Researcher: The target is the DNA-binding transcriptional activator FeaR from Microbacterium, possibly just one domain of it.

Target sequence: MGSTDLVALREQCFALIEAHFKRPDVNPVWLAQELFVSRRQLDRAFAGGPGVAEILGRRRLKQVVIMAARNPTVAMSVIAVHCGYGTYETFRSQCHRYLHRSPRQARRDLNVTLAA

Starting minibinder sequence: MSESEKRHRRLHALFLMADAAKEKAAGEGDKEEAKMYSRMMDELFEEMMKVMKEIAEEEKEEAKQ

Here is the predicted structure of the unmutated complex.
Amino acid sequence: MGSTDLVALREQCFALIEAHFKRPDVNPVWLAQELFVSRRQLDRAFAGGPGVAEILGRRRLKQVVIMAARNPTVAMSVIAVHCGYGTYETFRSQCHRYLHRSPRQARRDLNVTLAA
Amino acid sequence: MSESEKRHRRLHALFLMADAAKEKAAGEGDKEEAKMYSRMMDELFEEMMKVMKEIAEEEKEEAKQ
Repeated sequence: MGSTDLVALREQCFALIEAHFKRPDVNPVWLAQELFVSRRQLDRAFAGGPGVAEILGRRRLKQVVIMAARNPTVAMSVIAVHCGYGTYETFRSQCHRYLHRSPRQARRDLNVTLAA
Repeated sequence: MSESEKRHRRLHALFLMADAAKEKAAGEGDKEEAKMYSRMMDELFEEMMKVMKEIAEEEKEEAKQ
């Protein structure tokens, strides 16, 4: 696949993620299927940077931060479900991996920022 | 508070302000302005993640002392 084709593929993948990330059945296999490419071809399009799974997880976590700020009394477990996490364990793992925070720490960071 | 923690708080505040601005622009029907703030939020969030990693690394180094 040429470099122009990889750019188009990446752009299409970003669009699918933006439209569907709240659905828990969206994952890299689903994205490859929707784009009519193999999982390997999709992974190749994102070589040299964050992979597709990380990009999807980052988008979900961005939404978690937004929703937590807008809903300070709603539990992080409820927010995670609305953002596409099928289990709390997946959510917690991605918080650690991509935010370098537990969900509790992320909530505390937000509370400190909002109190200022 | 460490310099990394101060930077994180500033980025976090800017991210939330950009979100509020995006919502205002969307509510006024200004789709292009809303997209601009959405892109700004992406950049801010990426920087926040980098700084949070730095903070986590600093915490590990302090724990060794």

Modeller: Every structure and binding outcome here is a computed prediction, not a measurement.

Researcher: With the starting binder as our template, does editing Glu23 to Gln, in its first helix, make it bind better?

Modeller: No, they are predicted to perform alike, so the template stays. Glu23 forms a salt bridge with the target's Arg70, while neutral Gln only rests against it. That charge pair seems dispensable, perhaps because the binder's Asp19 also pairs with Arg70.

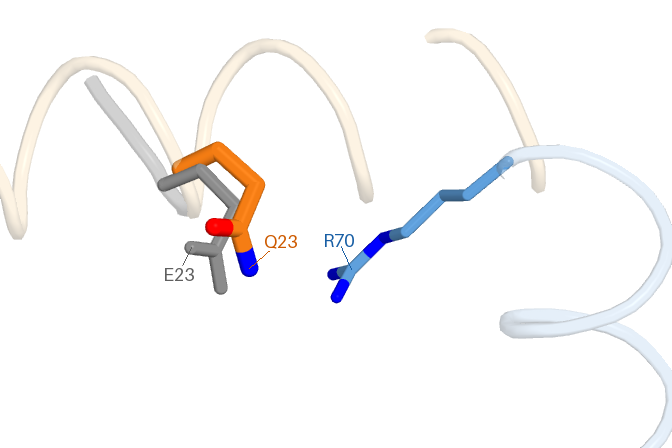
Glu23 to Gln beside Arg70, with the old side chain gray, the new one orange and target residues blue. Only one of the repeated predictions is pictured each time, with dashes for its possible hydrogen bonds; the text follows the consensus of the predictions, so the two can differ.

Researcher: Does Met41 to Leu, in the binder's second helix, retain less affinity than the template?

Modeller: Yes, far less is predicted. Met41 lies against the target's Ile66, but the Leu design has no reliable bound arrangement. Branched Leu may fit poorly where a flexible chain sits, though the contacts cannot confirm that.

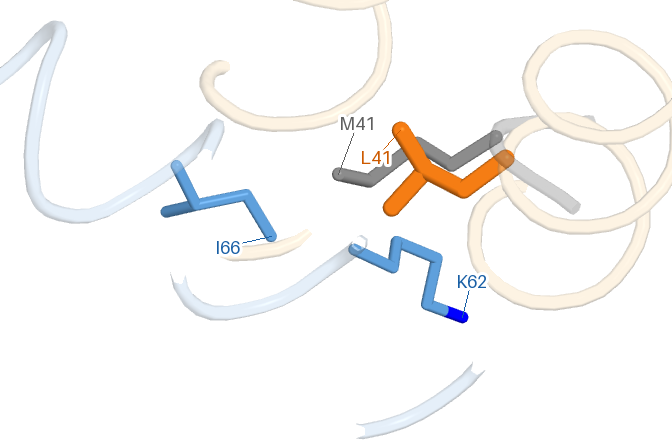
Met41 to Leu, with the target's Lys62 and Ile66.

Researcher: How does binding shift, if at all, with His12 to Leu in the first helix?

Modeller: Predicted binding shifts sharply upward, and this design becomes the template. His12 touches the target's Leu110 and hydrogen-bonds to Thr113. Leu gives up that bond, keeps both neighbours and adds Asp109. A nonpolar side chain probably suits the surface around Leu110 better than a polar ring.

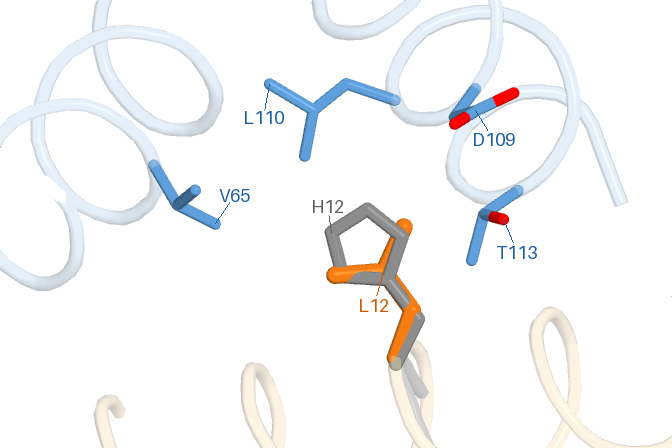
His12 to Leu, with the target's Val65, Asp109, Leu110 and Thr113.

Researcher: Does Glu46 to Ala, in the second helix, bind more tightly or more loosely?

Modeller: Neither; it is expected to bind about as well, and we keep Glu. Although Glu46 pairs with the target's Arg58 in the starting design, it has no lasting contact in this template, and neither does Ala.

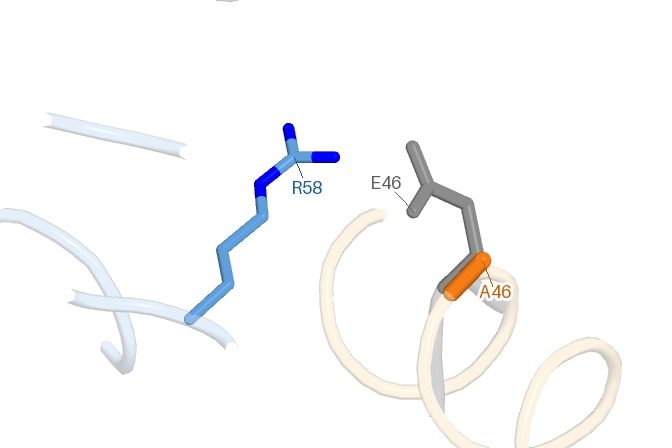
Glu46 to Ala, with the target's Arg58.

Researcher: Does Phe15 to Tyr, in the first helix, outperform the template?

Modeller: No, it is predicted to underperform. Both rings sit against the target's Lys62, Val65 and Ile66, and Tyr adds a hydrogen bond to the Lys62 backbone. However, the binder's Leu12 loses Asp109 and its Met41 loses Ile66. Accommodating the hydroxyl may disturb the surrounding packing.

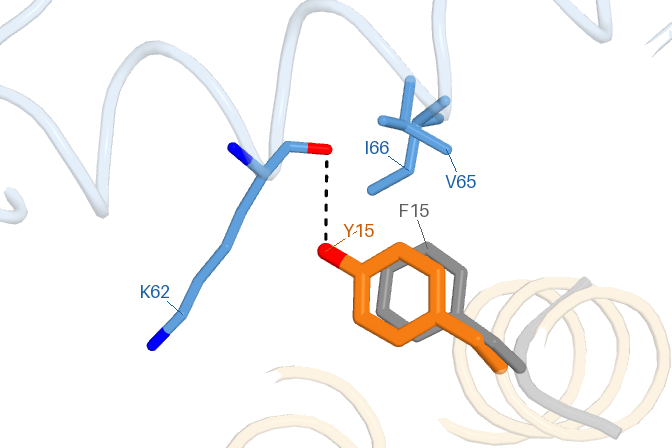
Phe15 to Tyr, with the target's Lys62, Val65 and Ile66.

Researcher: Does Asp19 to Glu, one turn further along, give up any affinity?

Modeller: No, its computed affinity is about the same, so Asp stays. Either acid touches the target's Ile66 and forms a salt bridge with Arg70. Elsewhere, the binder's Phe45 trades Leu99 for Val65 and its Leu12 loses Asp109, with no evident net cost.

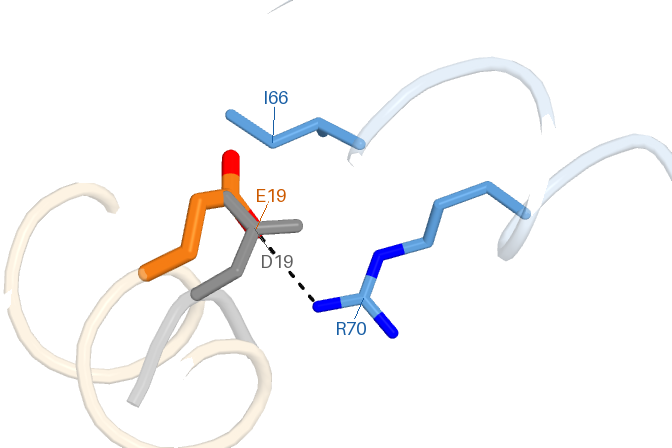
Asp19 to Glu, with the target's Ile66 and Arg70.

Researcher: Which way does Phe45 to Asp, in the second helix, move binding?

Modeller: Steeply downward, in the prediction. Phe45 nestles against the target's Leu61, Lys62 and Leu99, whereas the Asp design cannot be placed with confidence. A short, charged side chain is probably a poor replacement for a ring covering those leucines.

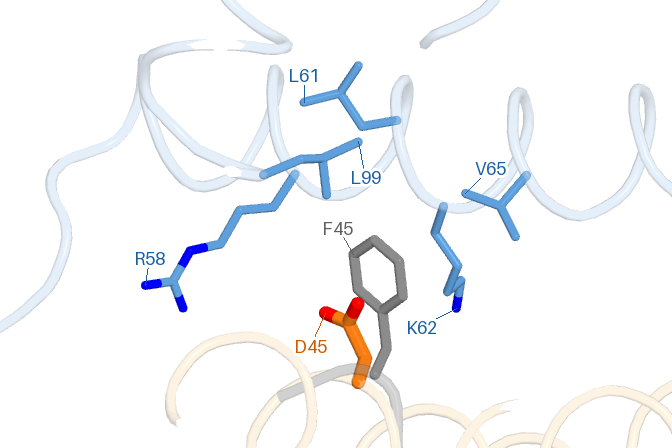
Phe45 to Asp, laid onto the template's pose, with the target's Arg58, Leu61, Lys62, Val65 and Leu99.

Researcher: Is binding tighter or looser with Asp42 to Val and Ala56 to Leu, both in the second helix?

Modeller: Much looser, by prediction. Val only grazes the target's Lys62, where Asp42 makes a salt bridge. Leu56 presses against the target's His100, which Ala hardly reaches, and the binder's His8 loses Asp109. The missing salt bridge is a plausible cause, but the two edits cannot be separated.

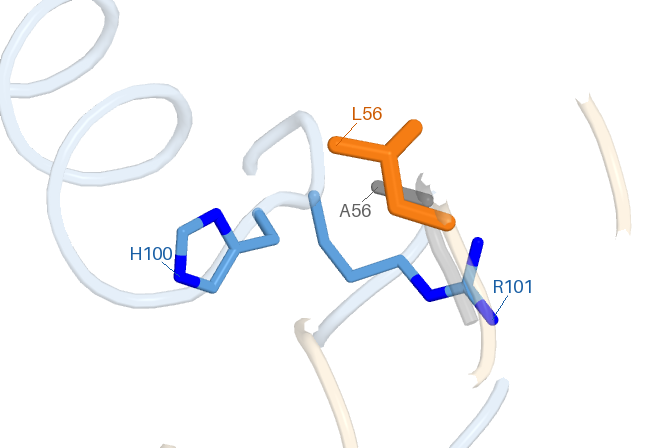
Ala56 to Leu, with the target's His100 and Arg101.

Researcher: Does Glu46 to Pro beat the template?

Modeller: No, they are modelled as performing alike, and Glu stays. Neither residue holds a consistent contact with the target. Proline usually strains a helix, so this tolerance is surprising, and the contacts do not explain it.

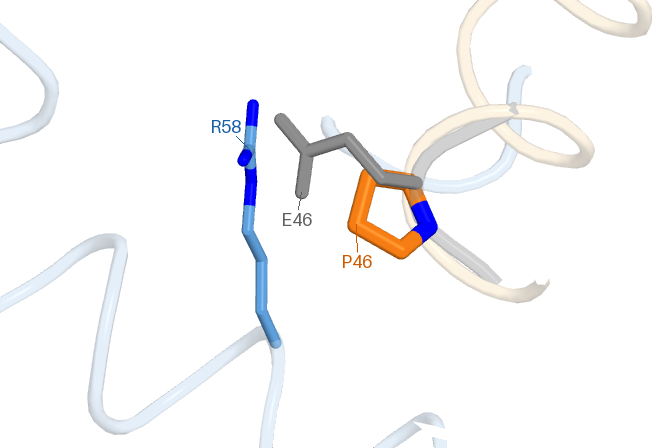
Glu46 to Pro, with the target's Arg58.

Researcher: Do Arg9 to Val and Leu12 to Phe, together in the first helix, retain less affinity?

Modeller: Yes, the design is predicted to retain less. Arg9 leans on the target's Val112, while Val merely brushes Val112 and Thr113. Phe12 keeps Leu's partners and adds the target's Val65. Lost reach at position 9 or extra bulk at 12 could be responsible.

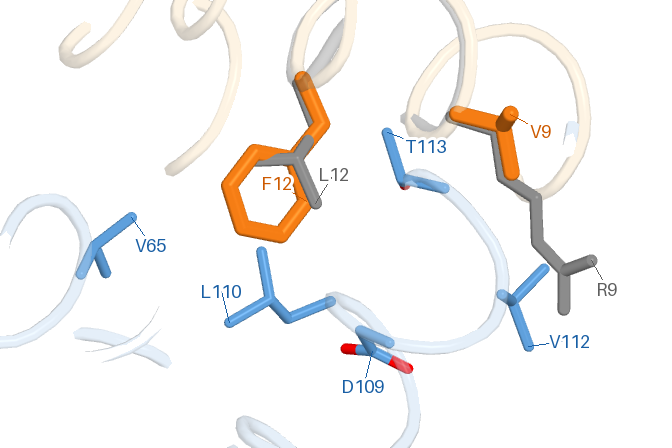
Leu12 to Phe and Arg9 to Val, with the target's Val65, Asp109, Leu110, Val112 and Thr113.

Researcher: How does binding shift with Phe45 to Gln and Lys53 to Gln, in the second helix?

Modeller: The prediction shifts far downward. In the template, Phe45 covers the target's leucines and Lys53 meets its His100; this design has no dependable placement. Given the Asp45 result, I suspect the missing ring, but Lys53's share is unknown.

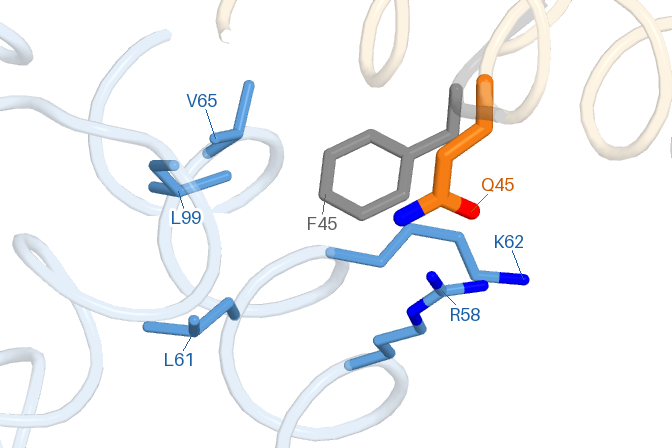
Phe45 to Gln, laid onto the template's pose, with the target's Arg58, Leu61, Lys62, Val65 and Leu99.

Researcher: And Phe45 to Tyr: tighter or looser?

Modeller: It is expected to bind far more loosely. Tyr still reaches the target's Lys62 and Leu99 but loses Leu61. Together with Asp and Gln, this suggests the site wants a fully nonpolar side chain, with even a hydroxyl unwelcome.

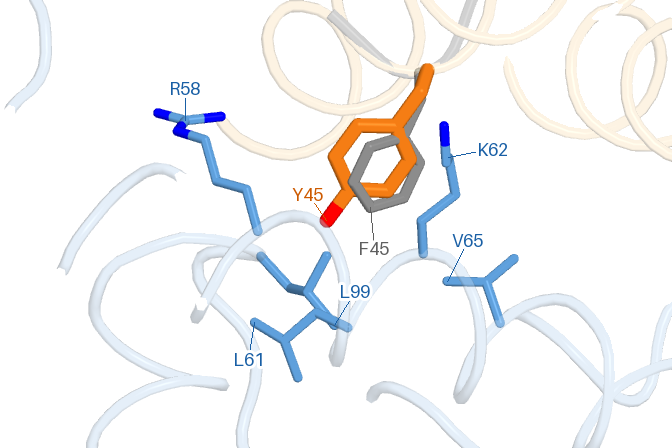
Phe45 to Tyr, with the target's Arg58, Leu61, Lys62, Val65 and Leu99.

Researcher: Does Leu16 to Trp, in the first helix, outperform the template?

Modeller: No, it underperforms by a wide predicted margin. Leu16 sits against the target's Ala69 and Leu114; Trp keeps both and adds Arg70. The contacts show no loss, but the large ring may be too bulky for the helix to settle well.

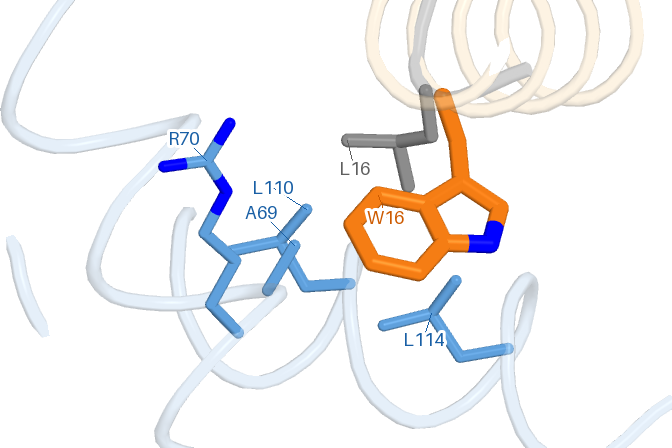
Leu16 to Trp, with the target's Ala69, Arg70, Leu110 and Leu114.

Researcher: Do Met41 to Glu and Glu59 to Asp, in the second helix, cost affinity?

Modeller: No, predicted affinity holds about level, and the template stays. Glu41 only skims the target's Lys62 and Ile66, Asp59 loses Glu's salt bridge to Arg101, and the binder's Phe45 loses Leu61. The contacts do not explain why this is tolerated when Leu41 is not, but Met41 appears replaceable in this pairing.

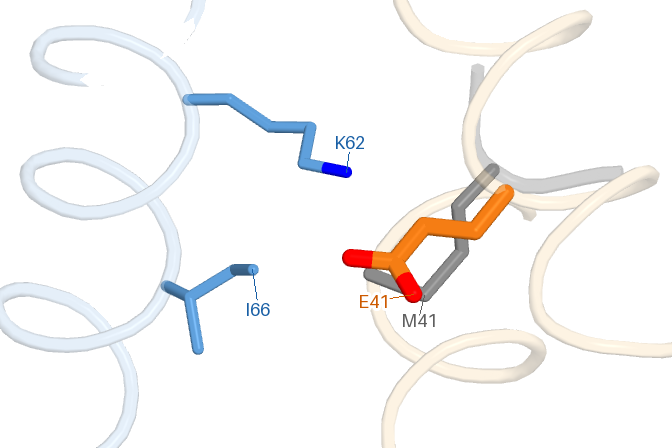
Met41 to Glu, with the target's Lys62 and Ile66.

Researcher: Does Glu46 to Asp shift binding?

Modeller: It doesn't shift in the prediction, so Glu remains. Asp just brushes the target's Arg58, where Glu has no lasting contact. As with Ala and Pro, this position seems to contribute little.

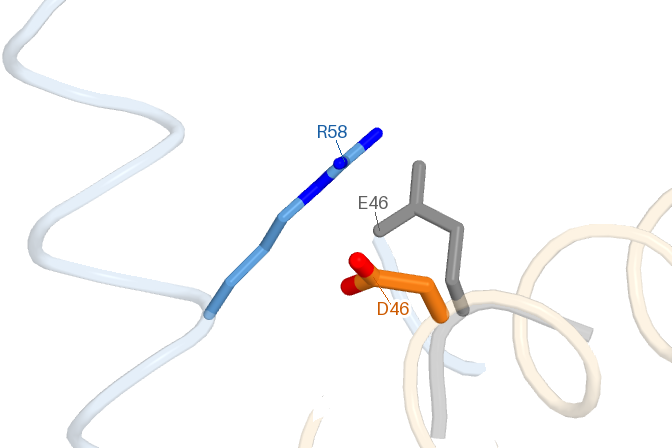
Glu46 to Asp, with the target's Arg58.

Researcher: With Ala13 to Lys in the first helix and Ser38 to Asn in the second, is binding tighter or looser?

Modeller: Tighter, as modelled, and both edits enter the template. Lys13 lies against the target's Thr113, which Ala scarcely touches. Asn38 hydrogen-bonds to the target's Lys62, where Ser makes no stable contact. The binder's Met41 also gains Lys62, though its Lys22 comes near that like charge. Longer reach may help at either position; neither edit can take the credit alone.

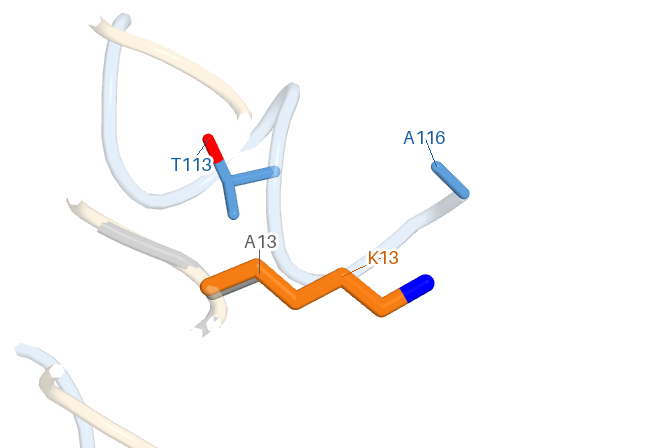
Ala13 to Lys, with the target's Thr113 and Ala116.

Researcher: Does His8 to Leu, in the first helix, outperform this template?

Modeller: Yes, it is predicted to outperform, and the edit is kept. Both residues touch the target's Asp109, so the gain may come from the helix resettling. The binder's Leu12 trades Thr113 for Ala69, Leu16 gains a backbone hydrogen bond with the target's Arg70, and Asp19 now also rests against Arg70, while Glu23 lets go of it.

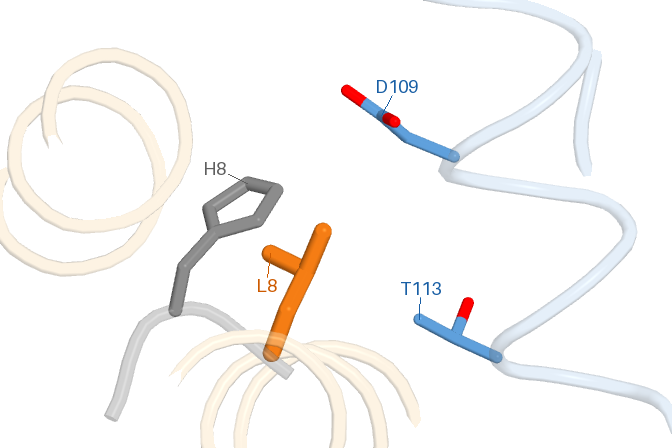
His8 to Leu, with the target's Asp109 and Thr113.

Researcher: Which design is best overall?

Modeller: That one, carrying His8 to Leu, His12 to Leu, Ala13 to Lys and Ser38 to Asn. Its interface is confidently modelled, and its predicted binding is far better than the starting design's.

Final sequence: MSESEKRLRRLLKLFLMADAAKEKAAGEGDKEEAKMYNRMMDELFEEMMKVMKEIAEEEKEEAKQ

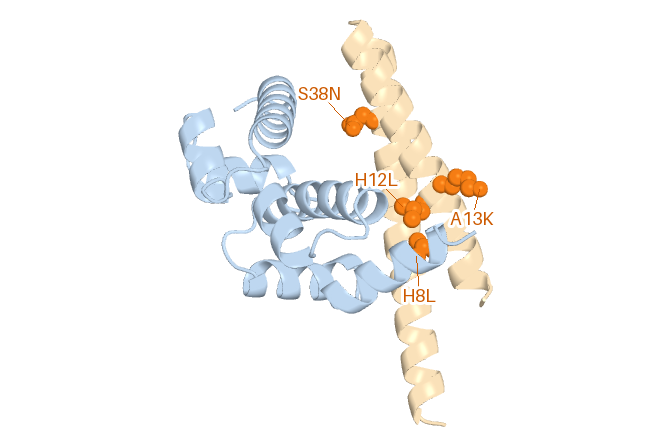
The final complex, with the target pale blue, the binder pale orange and side chains that differ from the start as orange spheres.

Researcher: What does this target want from a binder?

Modeller: The predictions favor a nonpolar core across both binder helices: Phe15 against the target's Lys62, Val65 and Ile66, Phe45 against Leu61, Lys62 and Val65, and Leu12 and Leu16 around Ala69. They prefer Leu to His at binder positions 8 and 12, most strongly at 12.

Around that core, they support an acid at binder position 19 for the target's Arg70 and, less certainly, Asp42 and Asn38 for Lys62, with Lys at position 13. Positions 23 and 46 look tolerant. They disfavor Tyr at 15, polar or charged groups at 45, Trp at 16 and Leu at 41, and an added contact or hydrogen bond does not by itself mean better predicted binding.